# Tuning a minibinder against very short patch repair endonuclease

The starting design is a 71-residue minibinder that lays two helices against very short patch repair endonuclease, a DNA repair enzyme from Pseudomonadota. All structures and all verdicts on binding here come from computed predictions, not measurements.

Target sequence: MADVVDRVTRSRMMSGIKGRNTLPELVVRRALHAAGFRYRLHAADLPGRPDIVLPKHRAVILIHGCFWHRHPGCRFTTTPATRPEFWAEKFARNVERDARNQQALQAMGWRIATVWECGVRQLDQHGIESLIAWICSDDSEYEERASPM

Starting binder: QITKKEMIEEFNEILEDDEEDFDDLQMLLADWEKEGGDGSKKGQIEFTKSELKSIRERIVKIKEYIEELKQ

A model of the two together, with the target as the first chain:
């Protein structure tokens, strides 16, 4: 009885601990809310604690900072010249962890949208509508990124 | 359903990851500042400082929630 955390308390606490890239997550969350979607945040029972989970649509949205998640070909994916072996190893572990988490989510039947920070910076109504169309589709994967340069 | 013990364990796992990330961000900031003595790394420095602020606020909040759950 006293040992159980009620749903309201759990939801409040999980909502109160925001991710490291809170602005891109907030932009996406606000768009989904405005469109009438119900979602869960930071599901701890799923591989990688995906940022946004839409159970009705069997979909997760992963919001990736380009620097830490090493977005290929992206101008924001910079590398310090100081301690290059340390940073190379740290970044390699992040990429490997991301790949494992995505594979595990897919094995569980989740459809995955990857929303890069650079994509959120350019996100307009068309991009929002495209993400929403994907959520309502049967397509297994989606990516929101800045246009290639 | 989740017990207080289970939720504290979950928060401690998140806290451990966040404290490691905080240390990494401090190291990253030092590296950018060392490289950016000529102002060339201004954007990277500001990015890193913003990340440090965010993660520190998150660490504080998690610790507050753990204390609340122990009551």
């Amino acid at each position: 009885m006293a040992d159980v955390v009620d749903r309201v308390t759990r939801s409040r606490m999980m909502s109160g601990i925001k991710g490291r890239n809170t602005l891109p997550e907030l932009v996406v969350r606000r768009a989904l809310h405005a469109a009438g979607f119900r979602y869960r945040l930071h599901a701890a029972d799923l591989p990688g604690r995906p940022d946004i989970v839409l159970p009705k649509h069997r979909a997760v949205i992963l919001i990736h900072g380009c620097f830490w998640h090493r977005h290929p070909g992206c101008r924001f994916t910079t590398t310090p010249a100081t301690r290059p072996e340390f940073w190379a190893e740290k970044f390699a572990r992040n990429v490997e962890r991301d790949a494992r988490n995505q594979q595990a989510l897919q094995a569980m039947g989740w459809r995955i949208a990857t929303v890069w920070e650079c994509g959120v910076r350019q996100l307009d109504q068309h991009g929002i509508e495209s993400l929403i169309a994907w959520i309502c589709s049967d397509d297994s994967e989606y990516e929101e990124r800045a246009s290639p340069m | 359903q989740i017990t207080k013990k289970e939720m504290i364990e979950e928060f401690n796992e998140i806290l451990e990851d966040d404290e490691e990330d905080f240390d990494d961000l401090q190291m990253l900031l030092a590296d950018w500042e060392k490289e950016g003595g000529d102002g060339s790394k201004k954007g990277q420095i500001e990015f890193t400082k913003s990340e440090l602020k965010s993660i520190r606020e998150r660490i504080v909040k998690i610790k507050e929630y753990i204390e609340e759950l122990k009551q």

The binder's opening residues pair with the backbone of the target's N-terminal tail. Helix 1 then runs past target Met13, Met14 and several basic side chains to a patch around target Phe67, Pro80 and Trp87. Helix 2 returns toward target Ile17 and Met13.

Each candidate is compared with the parent sequence, the best design so far, and its mutations carry forward only if it ranks better. Residues belong to the binder unless marked as the target's.

## 1. Position 27

What does Met27 to Ile do in helix 1?

The candidate ranks better and becomes the parent sequence. Both side chains rest against target Arg83, Phe86 and Trp87, while nearby Asp31 gains packing on target Arg83. The compact, less flexible isoleucine may fit this patch more neatly.

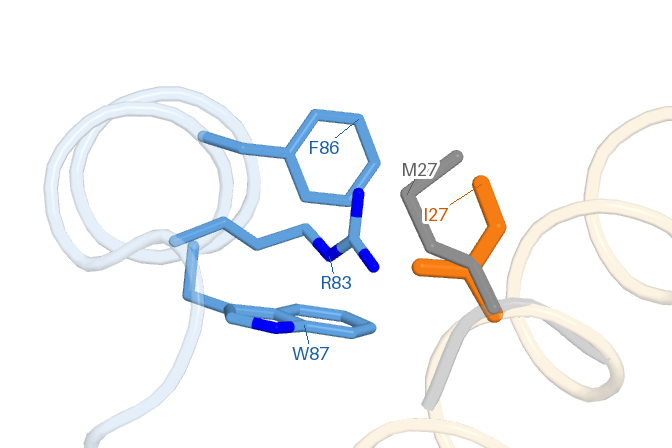
Met27 to Ile beside target Arg83, Phe86 and Trp87, with the old side chain gray, the new one orange and target residues blue. Throughout, dashed lines are the polar contacts of just the one model drawn; the description keeps to bonds found in a majority of the models.

## 2. Position 35

How does Glu35 to Ser fare, farther along helix 1?

It ranks far worse. Glutamate lies against target Pro80 and Ala81, hydrogen bonding to the target's Ala81 and Thr82 backbone and Thr82 side chain. Serine holds none of these, probably because a small, neutral hydroxyl cannot replace the carboxylate.

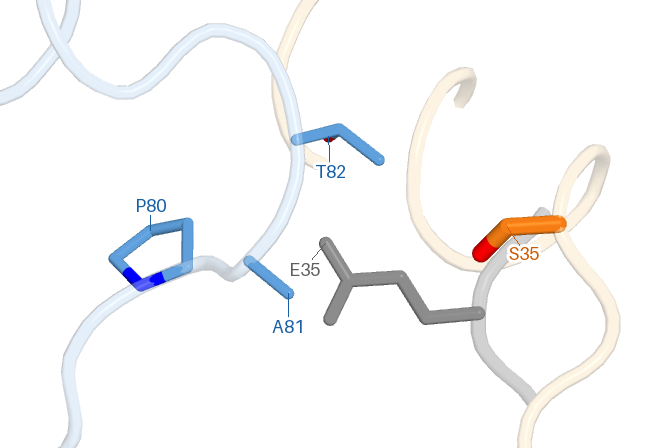
Glu35 to Ser near target Pro80, Ala81 and Thr82.

## 3. Positions 18 and 35

What follows from Asp18 to Leu with Glu35 to Asp?

This helix 1 pair ranks far worse. Position 18 has no lasting target contact either way, and Asp35 here only brushes target Thr82, without glutamate's hydrogen bonds. That loss may matter, but neither mutation can be blamed alone.

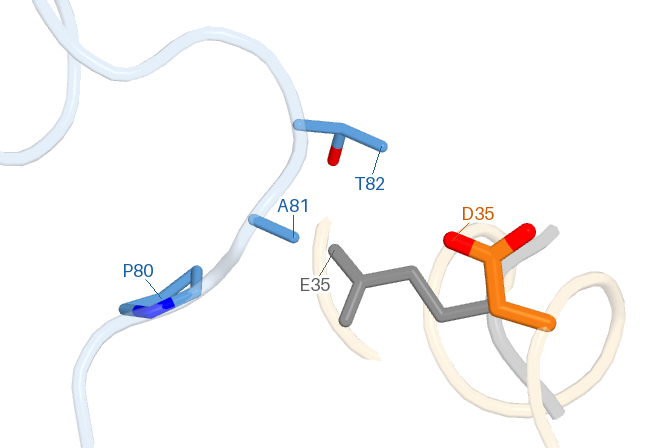
Glu35 to Asp beside target Pro80, Ala81 and Thr82.

## 4. Position 27

Does Ile27 to Phe suit the target's neighboring aromatic rings?

The candidate ranks worse. Phenylalanine still meets target Arg83, Phe86 and Trp87, but Asp31, Trp32 and Lys61 each lose some packing. The bulkier ring may shift how the binder sits.

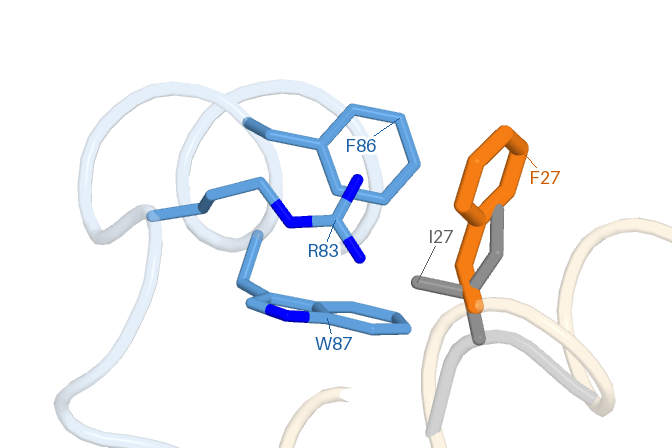
Ile27 to Phe against target Arg83, Phe86 and Trp87.

## 5. Position 51

What is the effect of Glu51 to Leu in helix 2?

It ranks far worse. Glutamate only grazes target Asn21, and leucine only grazes target Arg20, so direct contacts explain little. Removing a negative charge near that arginine is one possible cost.

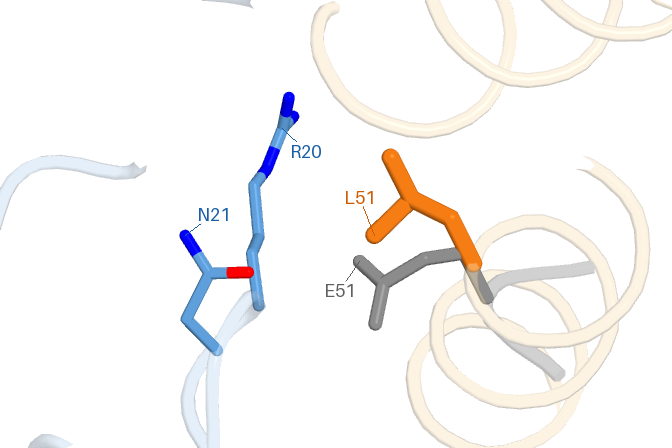
Glu51 to Leu near target Arg20 and Asn21.

## 6. Positions 4, 28 and 68

How do Lys4 to Met, Leu28 to Ala and Glu68 to Lys fare together?

They rank far worse, and the binder cannot be placed reliably. In the parent sequence, Lys4 pairs with the backbone of target Asp3, Leu28 nestles among target Phe67, Trp68, Pro80 and Trp87, and Glu68 forms a salt bridge with target Arg12. Shrinking Leu28 plausibly leaves a hydrophobic gap, though its effect is not isolated.

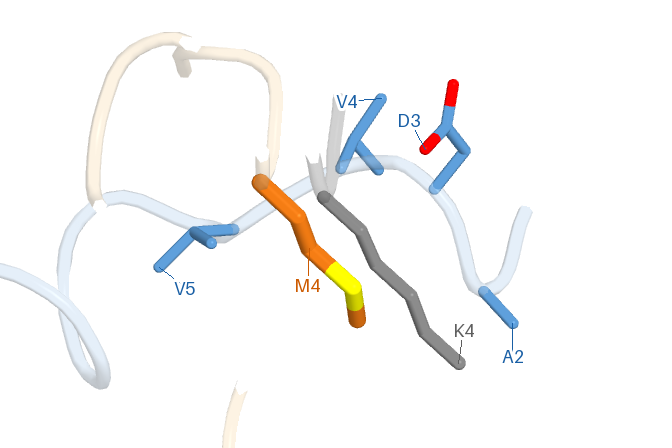
Lys4 to Met beside target Ala2, Asp3, Val4 and Val5.

## 7. Positions 47 and 68

What happens when helix 2 takes Phe47 to Trp and Glu68 to Ile?

The result ranks better, and both mutations carry forward. Trp47 reaches target Phe67, which Phe47 does not steadily touch in the parent sequence. Ile68 gives up the salt bridge to target Arg12 and contact with target Met13. The larger ring may outweigh those losses, but the credit cannot be divided.

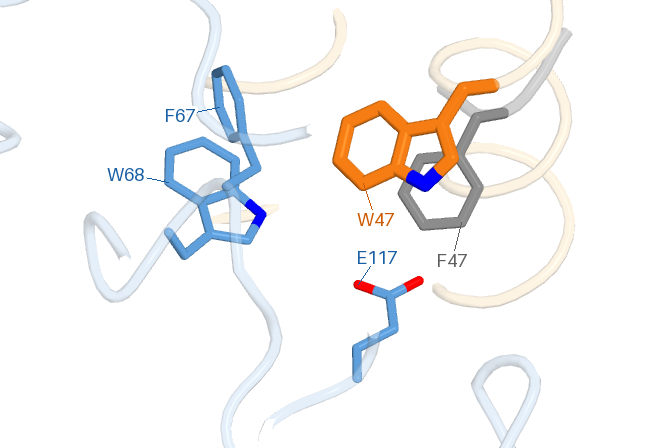
Phe47 to Trp with target Phe67, Trp68 and Glu117.

## 8. Positions 7, 27 and 65

Where do Met7 to Asp, Ile27 to Tyr and Tyr65 to Leu leave the design?

It ranks far worse, with no dependable model of the complex. Beforehand, Met7 touches target Arg10, Met13 and Met14, Ile27 occupies its aromatic patch, and Tyr65 covers target Met13 and Ile17. A charge among methionines or extra bulk at position 27 could each be disruptive.

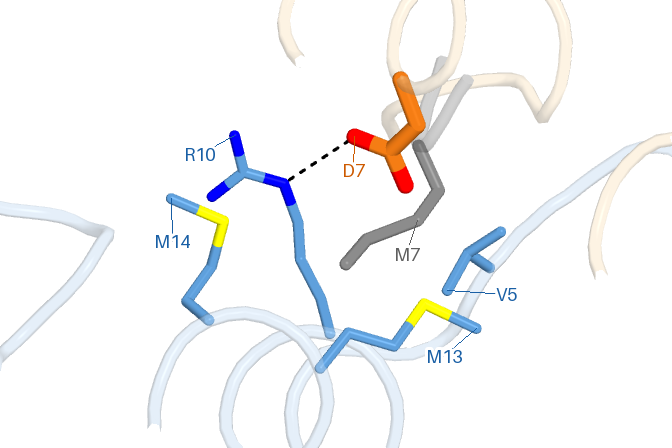
Met7 to Asp among target Val5, Arg10, Met13 and Met14.

## 9. Positions 10 and 44

What comes of Glu10 to Asp in helix 1 and Gln44 to Asp in helix 2?

The pair ranks far worse. Glu10 forms salt bridges with target Arg10 and Arg49 and leans on target Met14, whereas Asp10 scarcely reaches target Arg49. Position 44 skims target Thr78 in both forms, making lost reach at position 10 the likelier, though unproven, cause.

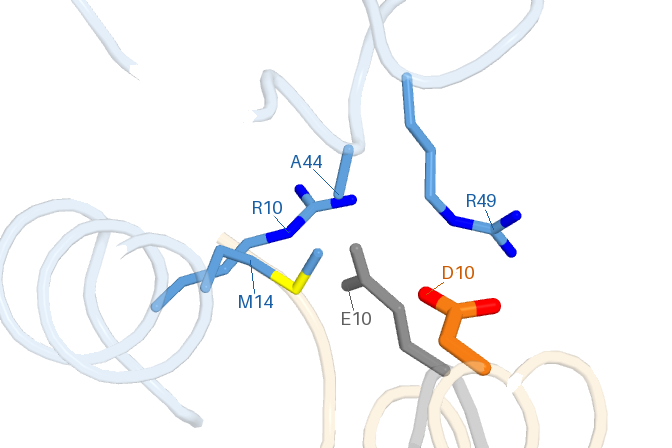
Glu10 to Asp with target Arg10, Met14, Ala44 and Arg49.

## 10. Positions 21, 33 and 35

How does helix 1 respond to Asp21 to Glu, Glu33 to Lys and Glu35 to Asp?

This candidate ranks better, so all three enter the parent sequence. Where Asp21 hardly meets target Arg20, the longer Glu21 forms a salt bridge with it and a hydrogen bond to target Trp68. Position 33 makes no steady contact either way.

Unlike in candidate 3, Asp35 keeps the hydrogen bonds to target Ala81 and Thr82, so its fit seems to depend on context. Glu21 is a plausible source of the gain but is not tested alone.

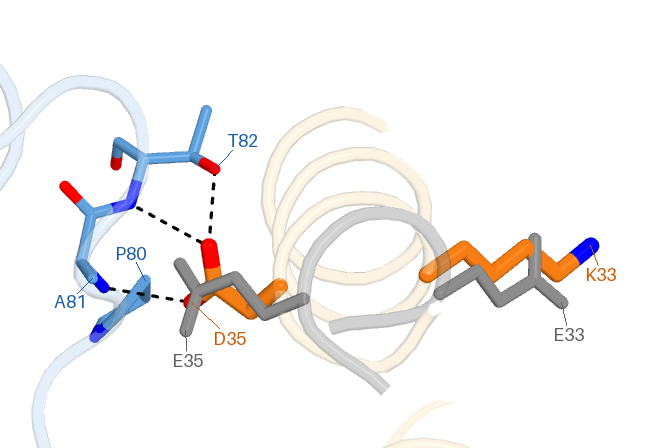
Glu35 to Asp and Glu33 to Lys, with target Pro80, Ala81 and Thr82.

## 11. Position 27

What does Ile27 to Glu do beside target Arg83?

It ranks far worse. Glutamate gains a salt bridge with that arginine and still touches target Trp87, but loses target Phe86. The ion pair apparently cannot repay the cost of putting charge on a largely hydrophobic patch.

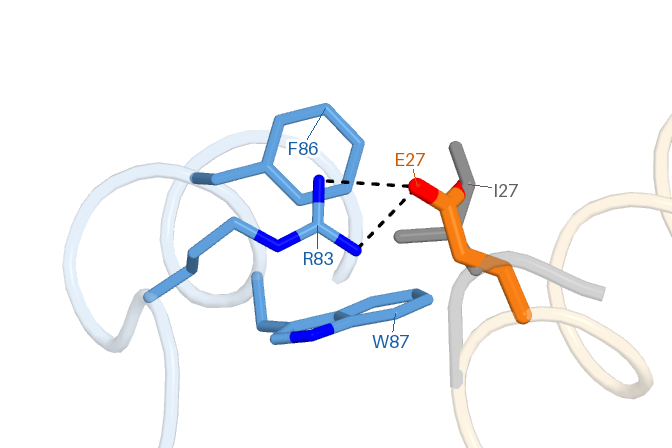
Ile27 to Glu beside target Arg83, Phe86 and Trp87.

## 12. Positions 3, 28 and 31

What results from Thr3 to Lys, Leu28 to Asp and Asp31 to Met?

The candidate ranks far worse, and its placement is uncertain. Thr3 originally just skims the target's tail, but Leu28 sits against target Phe67, Pro80 and Trp87, and Asp31 bonds with target Arg83 and Trp87. Swapping the hydrophobic and acidic roles of these positions probably mismatches both.

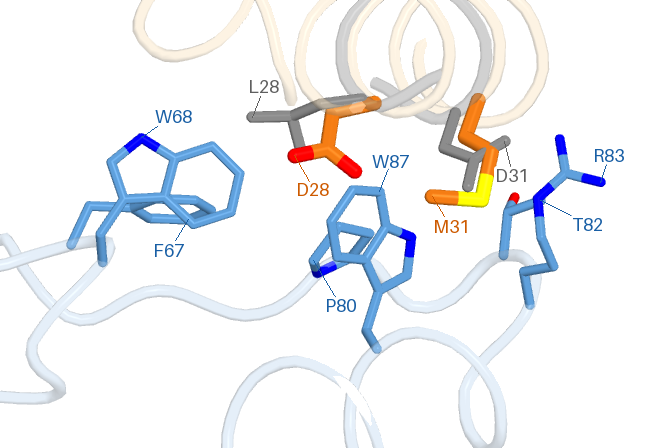
Leu28 to Asp and Asp31 to Met, overlaid on the parent sequence's pose, with target Phe67, Trp68, Pro80, Thr82, Arg83 and Trp87.

## 13. Positions 28 and 69

How do Leu28 to Val and Leu69 to Tyr compare with the parent sequence?

Together they rank far worse, and no trustworthy pose emerges. Valine may be too short to span target Phe67, Pro80 and Trp87 as Leu28 does. Alternatively, tyrosine may crowd target Met13, which Leu69 touches from the end of helix 2.

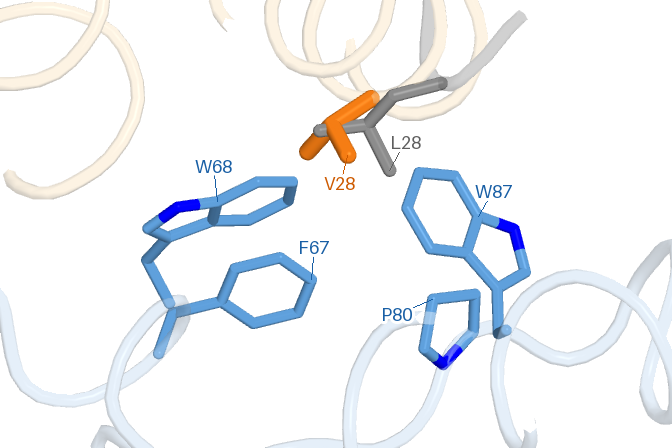
Leu28 to Val with target Phe67, Trp68, Pro80 and Trp87.

## 14. Positions 27, 35 and 47

What if Ile27 to Met, Asp35 to Glu and Trp47 to Phe restore three starting residues?

The combination ranks worse. Glu35 preserves the hydrogen bonds to the target loop, but Met27 loses target Arg83, Phe47 loses target Phe67, and Glu21 no longer bonds to target Trp68. This is consistent with Ile27 and Trp47 supplying useful packing.

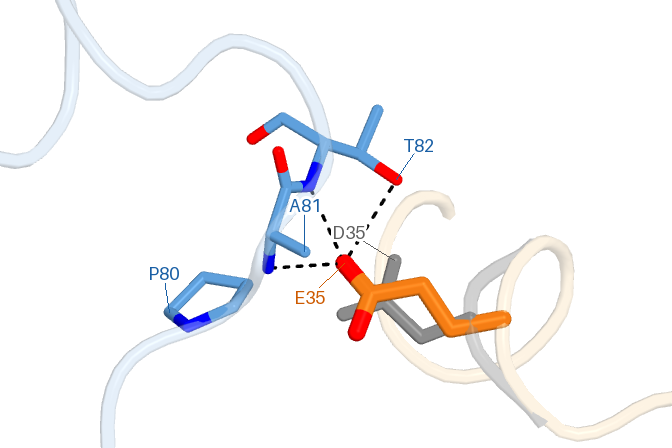
Asp35 to Glu beside target Pro80, Ala81 and Thr82.

## 15. Positions 28 and 57

How does Leu28 to Met fare alongside Glu57 to Arg?

This pair ranks worse. Methionine keeps target Phe67 and Trp87 but trades target Pro80 for target Trp68, while position 57 in helix 2 has no steady partner in either form. Leucine's shape may fit better, although the charge reversal could also contribute.

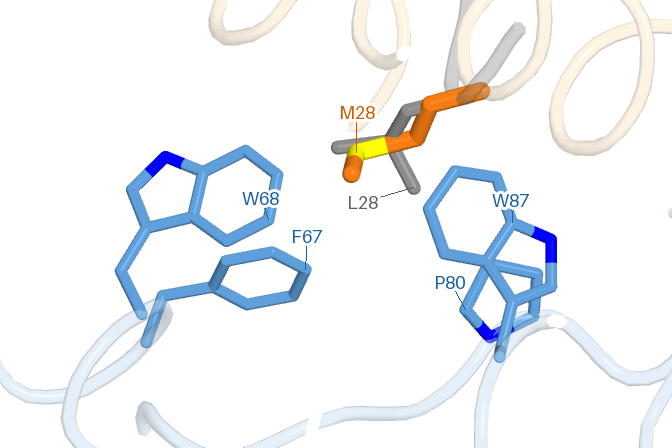
Leu28 to Met among target Phe67, Trp68, Pro80 and Trp87.

## 16. Positions 3, 4 and 62

What do Thr3 to His, Lys4 to Phe and Ile62 to Leu change?

The ranking stays about level, so the parent sequence stands. His3 and Phe4 add packing along the target's tail, the backbone bond to target Asp3 survives, and Leu62 retains target Ile17. Losses elsewhere, including Met7's contacts with target Met13 and Met14, may offset the additions.

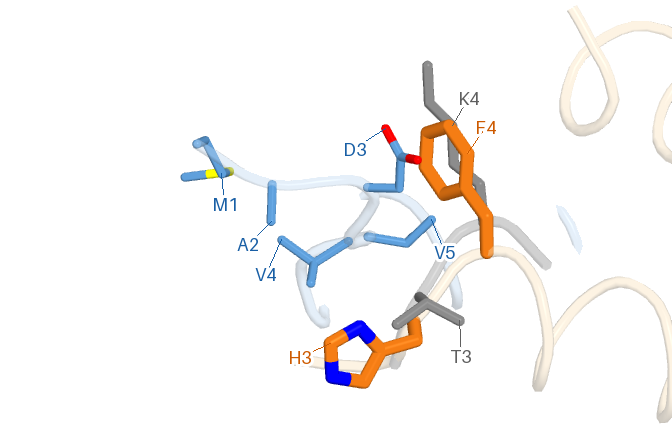
Lys4 to Phe and Thr3 to His along target Met1 through Val5.

## 17. Positions 24, 31 and 58

What is the outcome of Asp24 to Glu, Asp31 to Glu and Arg58 to His?

The candidate ranks far worse and has no reliable predicted arrangement. In the parent sequence, Asp24 and Asp31 form salt bridges with target Lys90 and Arg83 respectively, while Arg58 bonds to the backbone of target Ile17. Longer acids might overshoot or histidine fall short, but the causes cannot be separated.

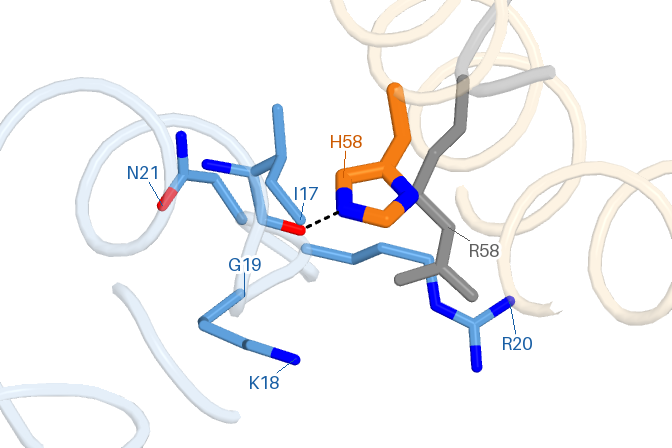
Arg58 to His beside target Ile17 through Asn21.

## 18. Position 62

How much does Ile62 to Asp matter in helix 2?

It ranks about the same and is not kept. Packing against target Ile17 dwindles to a glancing touch. Perhaps Phe11, Tyr65 and other binder residues already cover that side chain adequately.

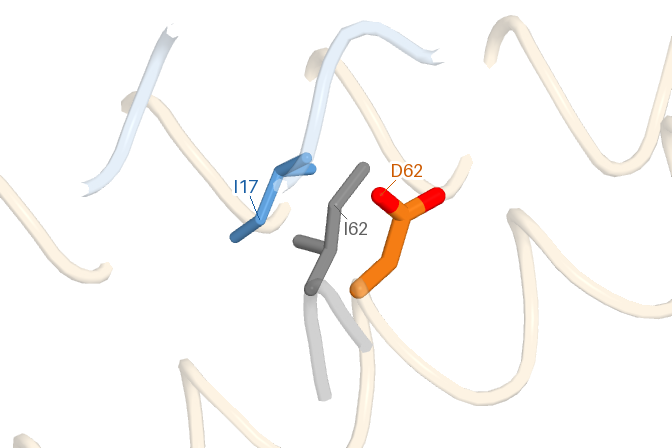
Ile62 to Asp next to target Ile17.

## 19. Position 51

What does the charge reversal Glu51 to Arg bring?

It ranks far worse. In this parent sequence Glu51 forms a salt bridge with target Arg20, whereas arginine merely grazes target Thr22. Together with the leucine result, this suggests that the site favors a negative charge.

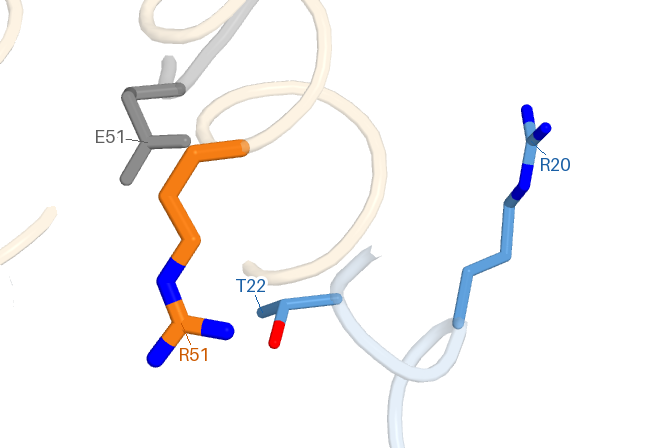
Glu51 to Arg near target Arg20 and Thr22.

## The resulting design

Candidate 10 is the best overall and ranks far better than the start, with a confidently predicted interface. It carries Asp21 to Glu, Met27 to Ile, Glu33 to Lys, Glu35 to Asp, Phe47 to Trp and Glu68 to Ile.

Final binder: QITKKEMIEEFNEILEDDEEEFDDLQILLADWKKDGGDGSKKGQIEWTKSELKSIRERIVKIKEYIEILKQ

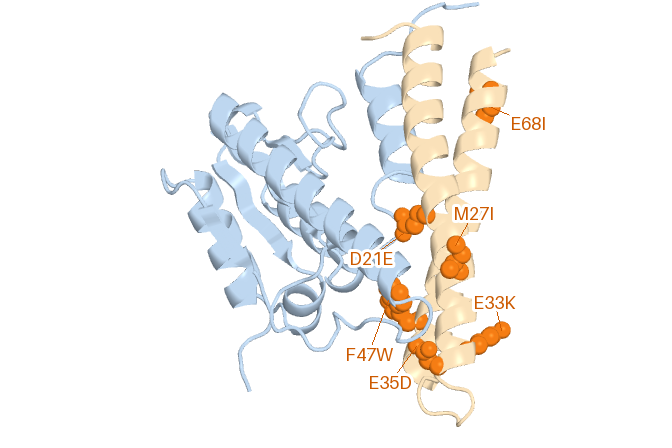
The whole final complex, with the target pale blue, the binder pale orange and side chains that differ from the start as orange spheres.

## What this target wants from a binder

The predictions favor closely fitted hydrophobic side chains around target Phe67, Pro80, Phe86 and Trp87. Isoleucine at binder position 27 outranks methionine, phenylalanine and glutamate. Leu28 and Trp47 also appear favored, though that evidence comes from combined mutations. Met7, Phe11 and Tyr65 cover a second modelled hydrophobic patch, formed by target Met13, Met14 and Ile17.

Around these patches, the predictions favor acids of suitable reach: Glu10 toward target Arg10, Glu21 and Glu51 toward target Arg20, Asp24 toward target Lys90, and Asp31 toward target Arg83. Position 35 appears to need a carboxylate that hydrogen bonds to target Ala81 and Thr82, which either acid can supply in a suitable context.

Position 62 is comparatively tolerant, and extra packing on the target's tail brings no evident gain. The predictions argue against charge or aromatic bulk at position 27, serine at 35, removing the acid at 51 and, less certainly, shortening Glu10 or Leu28.